Nanobody variants against a DUF3168 protein

The target was a DUF3168 domain-containing protein from Bacillales.

Target sequence, possibly a single domain: MIQTAMAELQKGIYERLSTDTALAKKVTGVFDYIGEDQLHPYVTVNEPISLPYNTKQSFGEELSIVINSWSTYAGKKESYDILNHCLSALSKKIEMTGFVIKKVDVDTIQVIDDADSRIKHGILRMKYVIQNN

Starting nanobody, numbered sequentially along the chain: QVQLQESGGGLVQAGGSLRLSCAASGRTDIINVMGWFRQAPGKEREFVAAIRLSDGSTNYADSVKGRFTISRDNAKNTVYLQMNSLKPEDTAVYYCAAGLFLNSRSTFPYWGQGTQVTVSS

Structure prediction before any mutation:
């Protein structure tokens, strides 16, 4: 049976970040939706982008997903710290029913100034190669 | 895994004060925020206040800022809600809640049974 892992991966990442006690000390919340007027700093998880990555035996995907930090600290240190905590939380195995994670890569890490100059936007892009199980 | 026990609710005249308490027991190492929500009859549950146990940072709903103060006693695993200048609009069942994150829209997996606060004119 061919199935996309997009929903399971987003759920797994959200659950890993939203239950991490170290990250909880650094941010006010972790969200998988777009919101305004949130208490800073916080983390959001975007929806994944999927590209097929088939093998002879099964359907596979390369999933790209962005984790964002949103900070009002004057400077970028808080944003880097939050992203490092996200990386630590995501270094733990993500449980995925019906799928096997074959590879995990950090694609890019950057912190930029938002259009609202008081806000620093941290961007952590992760890549996952996942096979149907 | 976390039990929450509220106390301090009751009947009070408008302009009066009450102090609510919530004691946490069980696996308290898995929580970092405790707070209060309230629900009046026929209305949705709304956020009141929360405190981050690790550093004392607070978050208040606009409707209670300046009147309510949340505080903690980490040695007793207890948080307090001091409610001053009470109004009839504050009448509700007040629920203690616990979780990881200070944001009012975060998931709070643990809840008390609630305590009634009634403010008469």
């Amino acid at each position: 049976m061919i199935q996309t892992a997009m929903a399971e991966l987003q759920k797994g990442i959200y659950e890993r970040l939203s239950t991490d006690t170290a990250l909880a000390k650094k941010v006010t919340g972790v969200f998988d939706y777009i919101g305004e007027d949130q208490l800073h700093p916080y983390v959001t998880v975007n929806e994944p982008i999927s590209l097929p990555y088939n093998t002879k035996q099964s359907f596979g995907e390369e999933l790209s997903i962005v984790i964002n930090s949103w900070s009002t600290y004057a400077g970028k240190k808080e944003s880097y710290d939050i992203l490092n905590h996200c990386l630590s939380a995501l270094s733990k195995k993500i449980e995925m029913t019906g799928f096997v994670i074959k590879k995990v890569d950090v694609d890019t890490i950057q912190v930029i100034d938002d259009a609202d100059s008081r806000i620093k936007h941290g961007i952590l892009r992760m890549k996952y190669v996942i096979q149907n199980n | 895994q976390v039990q929450l026990q509220e106390s301090g609710g009751g009947l009070v005249q408008a302009g009066g004060s009450l102090r609510l308490s919530c004691a946490a027991s069980g696996r308290t190492d898995i929580i970092n925020v405790m707070g209060w929500f309230r629900q009046a009859p026929g209305k949705e549950r709304e956020f009141v206040a929360a405190i981050r146990l690790s550093d004392g940072s607070t978050n208040y709903a606009d409707s209670v800022k300046g009147r309510f103060t949340i505080s903690r006693d980490n040695a007793k695993n207890t948080v307090y809600l001091q409610m001053n200048s009470l109004k009839p609009e504050d009448t509700a069942v007040y629920y203690c809640a616990a979780g990881l994150f200070l944001n009012s829209r975060s998931t709070f997996p643990y809840w008390g049974q609630g305590t009634q606060v009634t403010v008469s004119s």

Nothing here was measured: all structures and effects on binding were predicted by computer.

The first variant put tyrosine in place of Leu102, in the nanobody's CDR3 loop, and computed binding went down sharply. Leucine had rested against the target's Thr28 and Leu39 while its backbone hydrogen-bonded to that of Thr28. With tyrosine, the model found no reliable placement for the nanobody, perhaps because the larger ring disturbed this close backbone pairing. The starting sequence remained the working design.

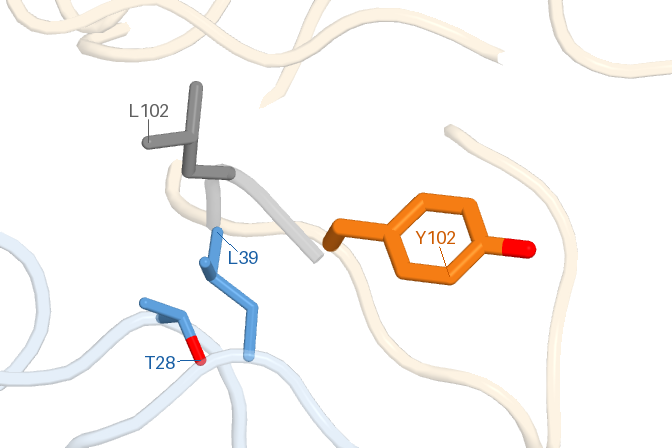
Tyrosine (orange) in place of Leu102 (gray), overlaid on the earlier pose, with the target's Thr28 and Leu39 in blue. Each close-up shows one of several predicted models, with close polar atoms joined by dashes; the text follows the consensus of the predictions, so the two can differ.

Threonine in place of Val33, in CDR1, was predicted to be helpful. Neither side chain kept a steady contact with the target, but the neighboring binder residue Asn32 gained a hydrogen bond to the backbone of the target's Ala24. Threonine resembles valine in shape but carries a hydroxyl, so it may have acted indirectly by adjusting the loop. This variant became the working design.

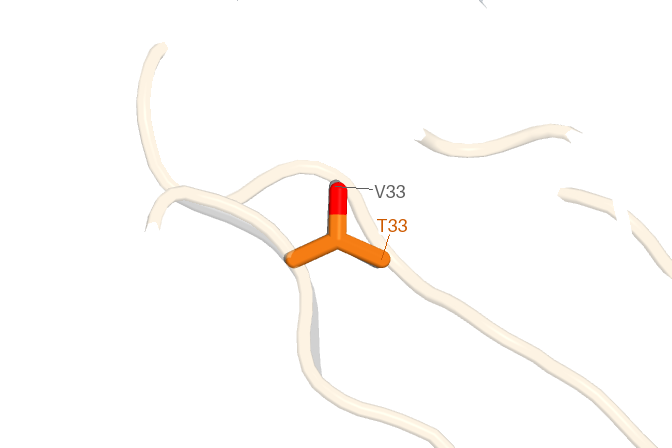
Threonine in place of Val33, with no target residue near enough to be drawn.

With threonine in place of Asp29 in CDR1 and glutamine in place of Arg52 in CDR2, the nanobody was far less likely to bind, by the model. Asp29 had only grazed the target's Thr21, whereas Arg52 had hydrogen-bonded to the target backbone at Val27. The shorter, neutral glutamine may have been unable to keep that bond, although the effects could not be separated. Neither change was kept.

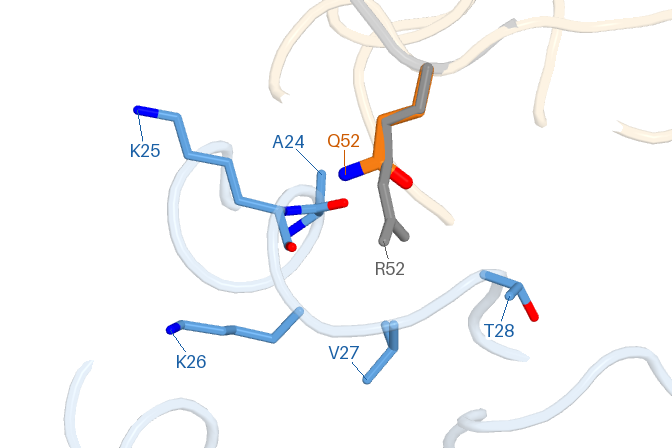
Glutamine in place of Arg52, overlaid on the earlier pose, beside target residues Ala24 through Thr28.

Glycine in place of Ser54 in CDR2, together with tyrosine in place of Leu102, was predicted to be very harmful. Ser54 had lain against the target's Lys25, and glycine left no side chain to do so. Since the tyrosine had already caused a large drop alone, this discarded pair revealed little about the glycine.

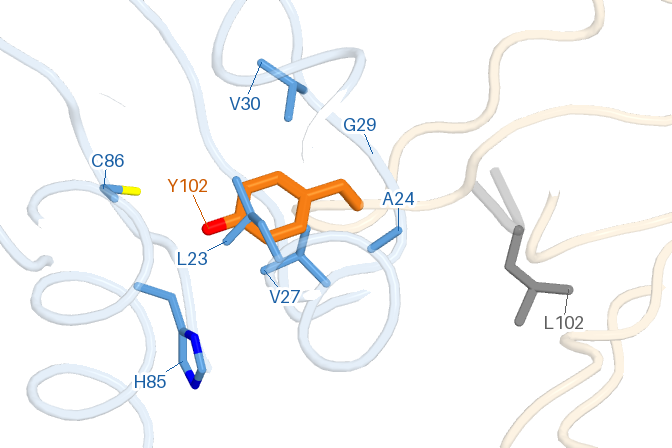
Tyrosine in place of Leu102, overlaid on the earlier pose, with target residues including Ala24, Val27, Val30 and His85.

The next variant had leucine in place of Phe101 and alanine in place of Ser106, both in CDR3, and computed binding fell steeply. Phe101 had nestled among the target's Ser18, Ala24 and the loop from Val27 to Val30, a surface that leucine probably covered less well. Ser106, hydrogen-bonded to the target's Thr28 backbone in the starting design, by now only brushed Thr28, Gly29 and Phe31. That made the missing ring the likelier cause, and both changes were dropped.

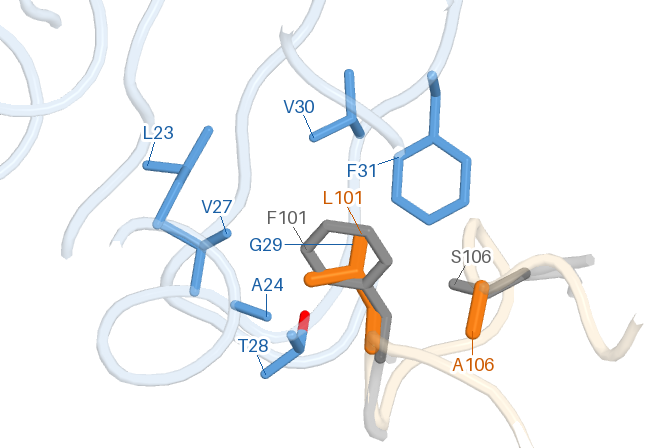
Leucine in place of Phe101 and alanine in place of Ser106, overlaid on the earlier pose, near the target's Ala24 and Val27 through Phe31.

Phenylalanine in place of Leu100 and histidine in place of Arg105, also in CDR3, made binding much less likely in the model. Leu100 had sat against the target's helical residues Thr19, Thr21 and Ala24, while Arg105 had skimmed its Phe31, Tyr33, Glu36 and Gln38. A rigid ring may have fitted the helical surface poorly, or a positive charge near Glu36 may have been missed. The working design stayed as it was.

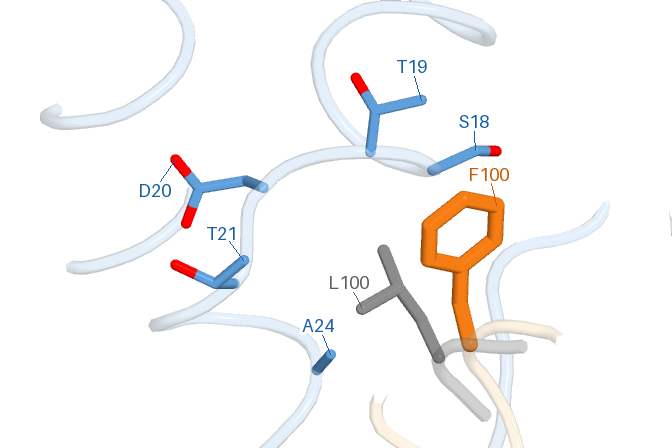
Phenylalanine in place of Leu100, with the target's Ser18 through Thr21 and Ala24.

Glutamate in place of Asp29, combined with methionine in place of Phe101, was predicted to be strongly harmful. Glutamate preserved the charge at a position that scarcely reached the target's Thr21. Methionine is hydrophobic but flexible, and plausibly could not reproduce the flat face that phenylalanine had presented where the target's helices meet its loop. The pair was set aside.

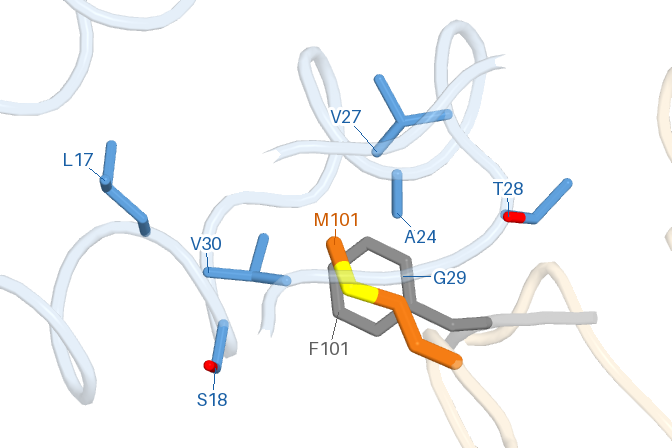
Methionine in place of Phe101, among the target's Leu17, Ser18, Ala24 and Val27 through Val30.

When threonine in place of Asp29 was paired with glutamine in place of Phe101, computed binding went far down, and no dependable complex emerged. Glutamine offered a polar amide where the ring had met the target's nonpolar Ala24, Val27 and Val30. Burying an amide without hydrogen-bond partners is costly, which could explain the result, though a share for position 29 could not be excluded. Neither change was carried forward.

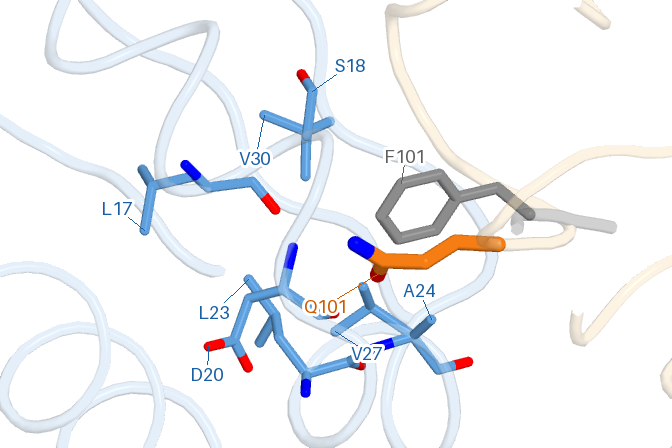
Glutamine in place of Phe101, overlaid on the earlier pose, with target residues including Ser18, Ala24, Val27 and Val30.

Lysine in place of Arg52 and serine in place of Arg105 left the nanobody far less likely to bind, by the model. Lysine kept the positive charge but lacked arginine's broad guanidinium group, which may have been needed for the bond to the target's Val27 backbone. Serine was probably too short to keep Arg105's light contacts. Either could have mattered, and both arginines were retained.

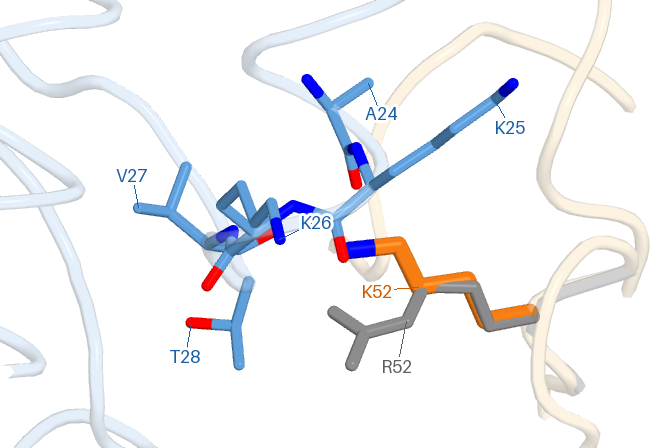
Lysine in place of Arg52, overlaid on the earlier pose, beside target residues Ala24 through Thr28.

A variant with threonine in place of Asn103 and methionine in place of Arg105 was predicted to be very harmful. Asn103, in CDR3, had paired its backbone with that of the target's Thr28, leaned on Thr28 and Phe31, and hydrogen-bonded to Gln38. Threonine branches close to the backbone and might have strained that pairing, while methionine removed a charge at the edge of the site. The variant was not adopted.

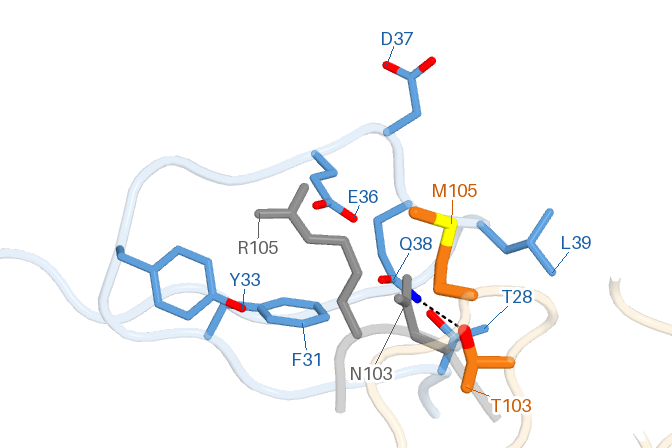
Threonine in place of Asn103 and methionine in place of Arg105, with target residues including Thr28, Phe31, Glu36 and Gln38.

With glutamate in place of Ser54 and glycine in place of Ser106, computed binding dropped greatly. The earlier contacts did not readily explain this: an acid might have suited the target's Lys25 beside position 54, and Ser106 had touched the target only lightly. Glycine may have made CDR3 too flexible. Both serines stayed.

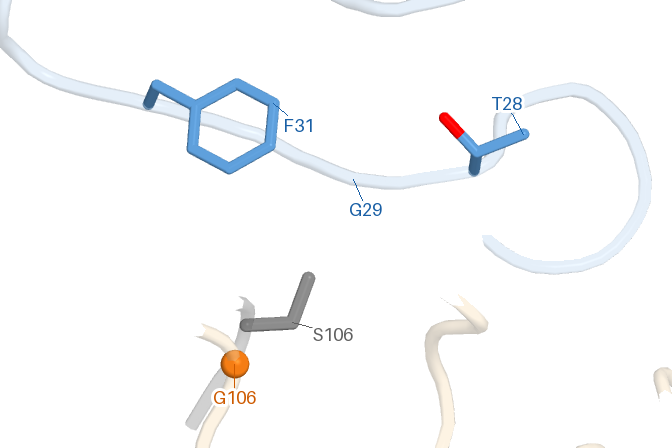
Glycine in place of Ser106, near the target's Thr28, Gly29 and Phe31.

Phenylalanine in place of Leu100 with tryptophan in place of Phe101 was predicted to be severely harmful. The original side chains had covered adjoining patches on the target, meeting at its Ala24. Enlarging both may have crowded that surface, and the model could no longer settle on a bound arrangement. The working design was unchanged.

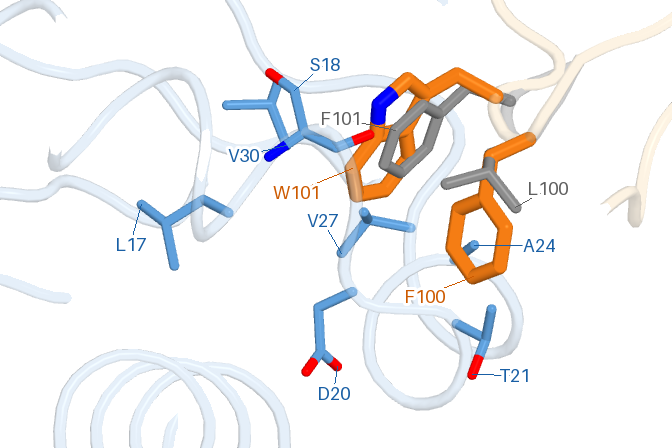
Phenylalanine in place of Leu100 and tryptophan in place of Phe101, overlaid on the earlier pose, near the target's Ser18, Thr21, Ala24 and Val30.

Glutamate in place of Asn32 in CDR1 and arginine in place of Ser57 in CDR2 made the nanobody much more likely to bind, by the model. Position 32 traded its hydrogen bond to the target's Ala24 for packing against Ala24 and Lys25, bringing a negative charge near the lysine. Ser57 had made no lasting contact, but the longer arginine hydrogen-bonded to the target backbone at His40. The binder's Arg52 also came to rest against Lys25, while its Leu102 lost contact with the target's Leu39. Charge pairing and added reach may both have contributed, and the changes entered the working design together.

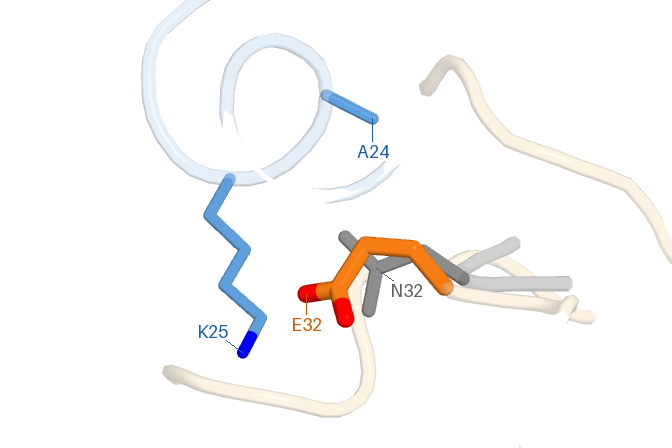
Glutamate in place of Asn32, with the target's Ala24 and Lys25.

Leucine in place of Asp29 and isoleucine in place of Leu100 sent computed binding steeply down. In the updated working design, Leu100 lay against the target's Thr19 and Ala24, and Asp29 still only grazed Thr21. Isoleucine matches leucine in size but branches nearer the backbone, so shape may have mattered, as might the loss of a charged residue in CDR1. Both changes were discarded.

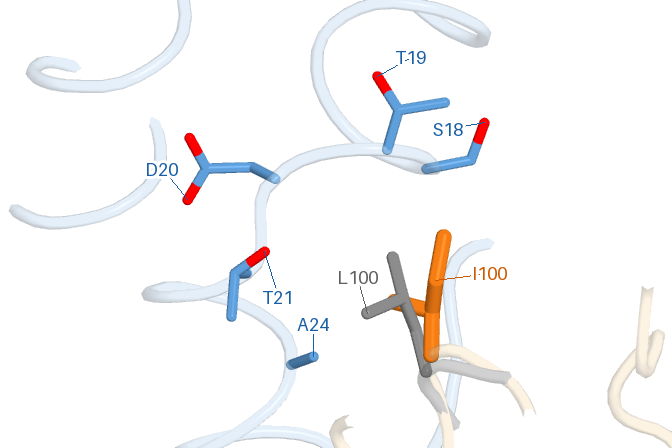
Isoleucine in place of Leu100, overlaid on the earlier pose, with the target's Ser18 through Thr21 and Ala24.

Valine in place of Leu100, on its own, was predicted to be very harmful. Being shorter and branched nearer the backbone, valine probably could not meet the target's Thr19 and Ala24 as leucine had. This variant isolated position 100 and suggested that hydrophobic character alone was not enough there. Leucine was kept.

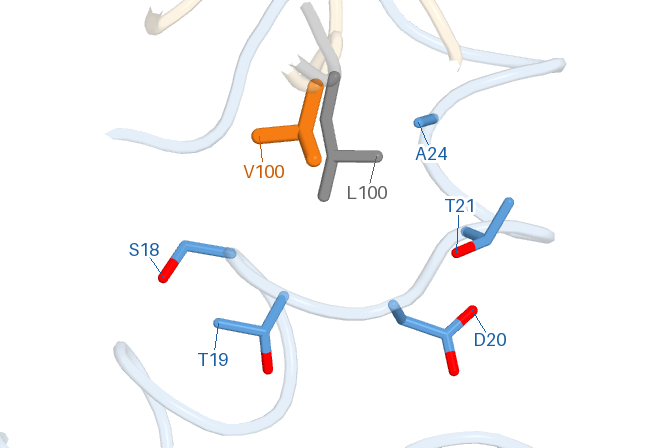
Valine in place of Leu100, overlaid on the earlier pose, with the target's Ser18 through Thr21 and Ala24.

With tyrosine in place of Asn103, the model found binding far less likely. Asparagine had fitted beside the target's Thr28, Phe31 and Gln38, while tyrosine gave no trustworthy pose. As at position 102, a bulky ring may have prevented the backbone from pairing with Thr28. The change was not retained.

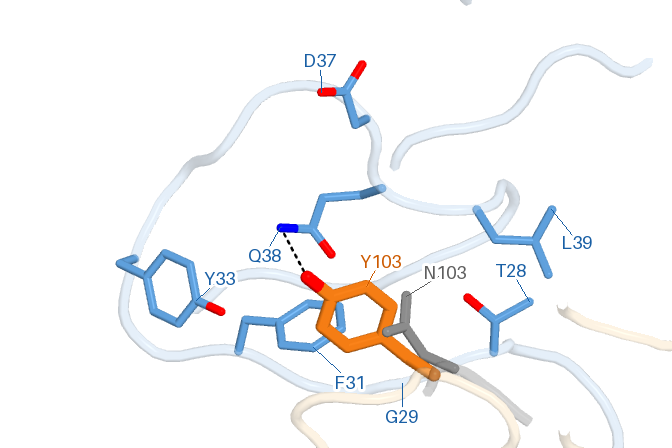
Tyrosine in place of Asn103, with target residues including Thr28, Phe31, Gln38 and Leu39.

Threonine in place of Ile31 in CDR1, along with aspartate in place of Asn103, was predicted to be helpful. Position 31 had no steady target contact before or after. Aspartate, close to asparagine in shape, preserved the backbone bond to the target's Thr28 and the packing against Thr28 and Phe31, but lost the hydrogen bond to Gln38. These contacts did not explain the gain, and neither change could be credited alone. Both were kept.

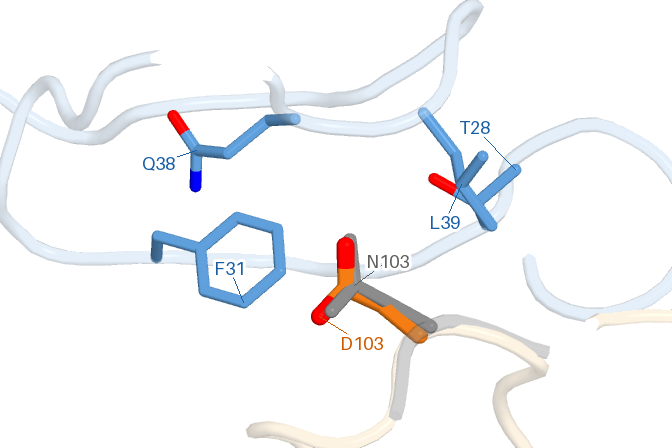
Aspartate in place of Asn103, with the target's Thr28, Phe31, Gln38 and Leu39.

That variant was the best overall, carrying Thr31, Glu32, Thr33, Arg57 and Asp103. Its computed binding was far above that of the starting nanobody, although the interface was predicted with only moderate confidence. In this complex, the binder's Glu32 formed a salt bridge with the target's Lys25, and the binder's Arg105 rested on the target's Gln38.

Final nanobody: QVQLQESGGGLVQAGGSLRLSCAASGRTDITETMGWFRQAPGKEREFVAAIRLSDGRTNYADSVKGRFTISRDNAKNTVYLQMNSLKPEDTAVYYCAAGLFLDSRSTFPYWGQGTQVTVSS

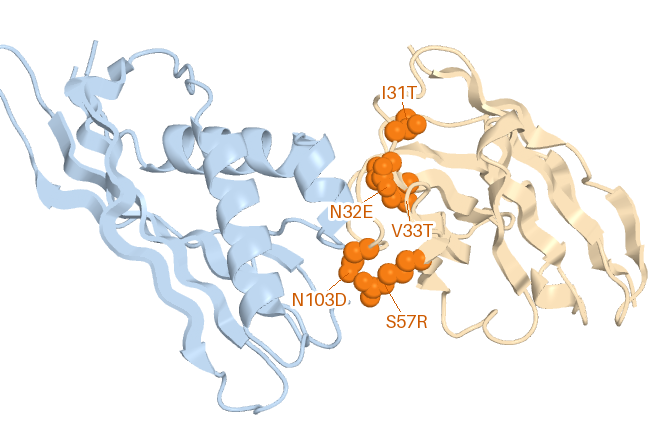
The whole final complex, with the target pale blue, the nanobody pale orange and the side chains that differ from the start as orange spheres.

The predictions favored a closely fitted CDR3: leucine at 100 against the target's Thr19, Thr21 and Ala24, phenylalanine at 101 between those helices and the Val27 to Val30 loop, and leucine at 102 and a compact aspartate or asparagine at 103, both paired through their backbones with the target's Thr28. Around this core, they favored glutamate at 32 beside the target's Lys25 and long arginines at 52 and 57 reaching the target backbone at Val27 and His40, with threonine at 33 apparently helping indirectly.

The clearest things to avoid, by the model, were valine at binder position 100 and tyrosine at 102 or 103. Every variant that replaced Phe101, Arg52 or Arg105 also fared badly, as did those altering Asp29, Ser54 or Ser106, though always alongside another change. Overall, the predictions favored preserving the side-chain shapes of the CDR3 core while adding polar contacts from CDR1 and CDR2.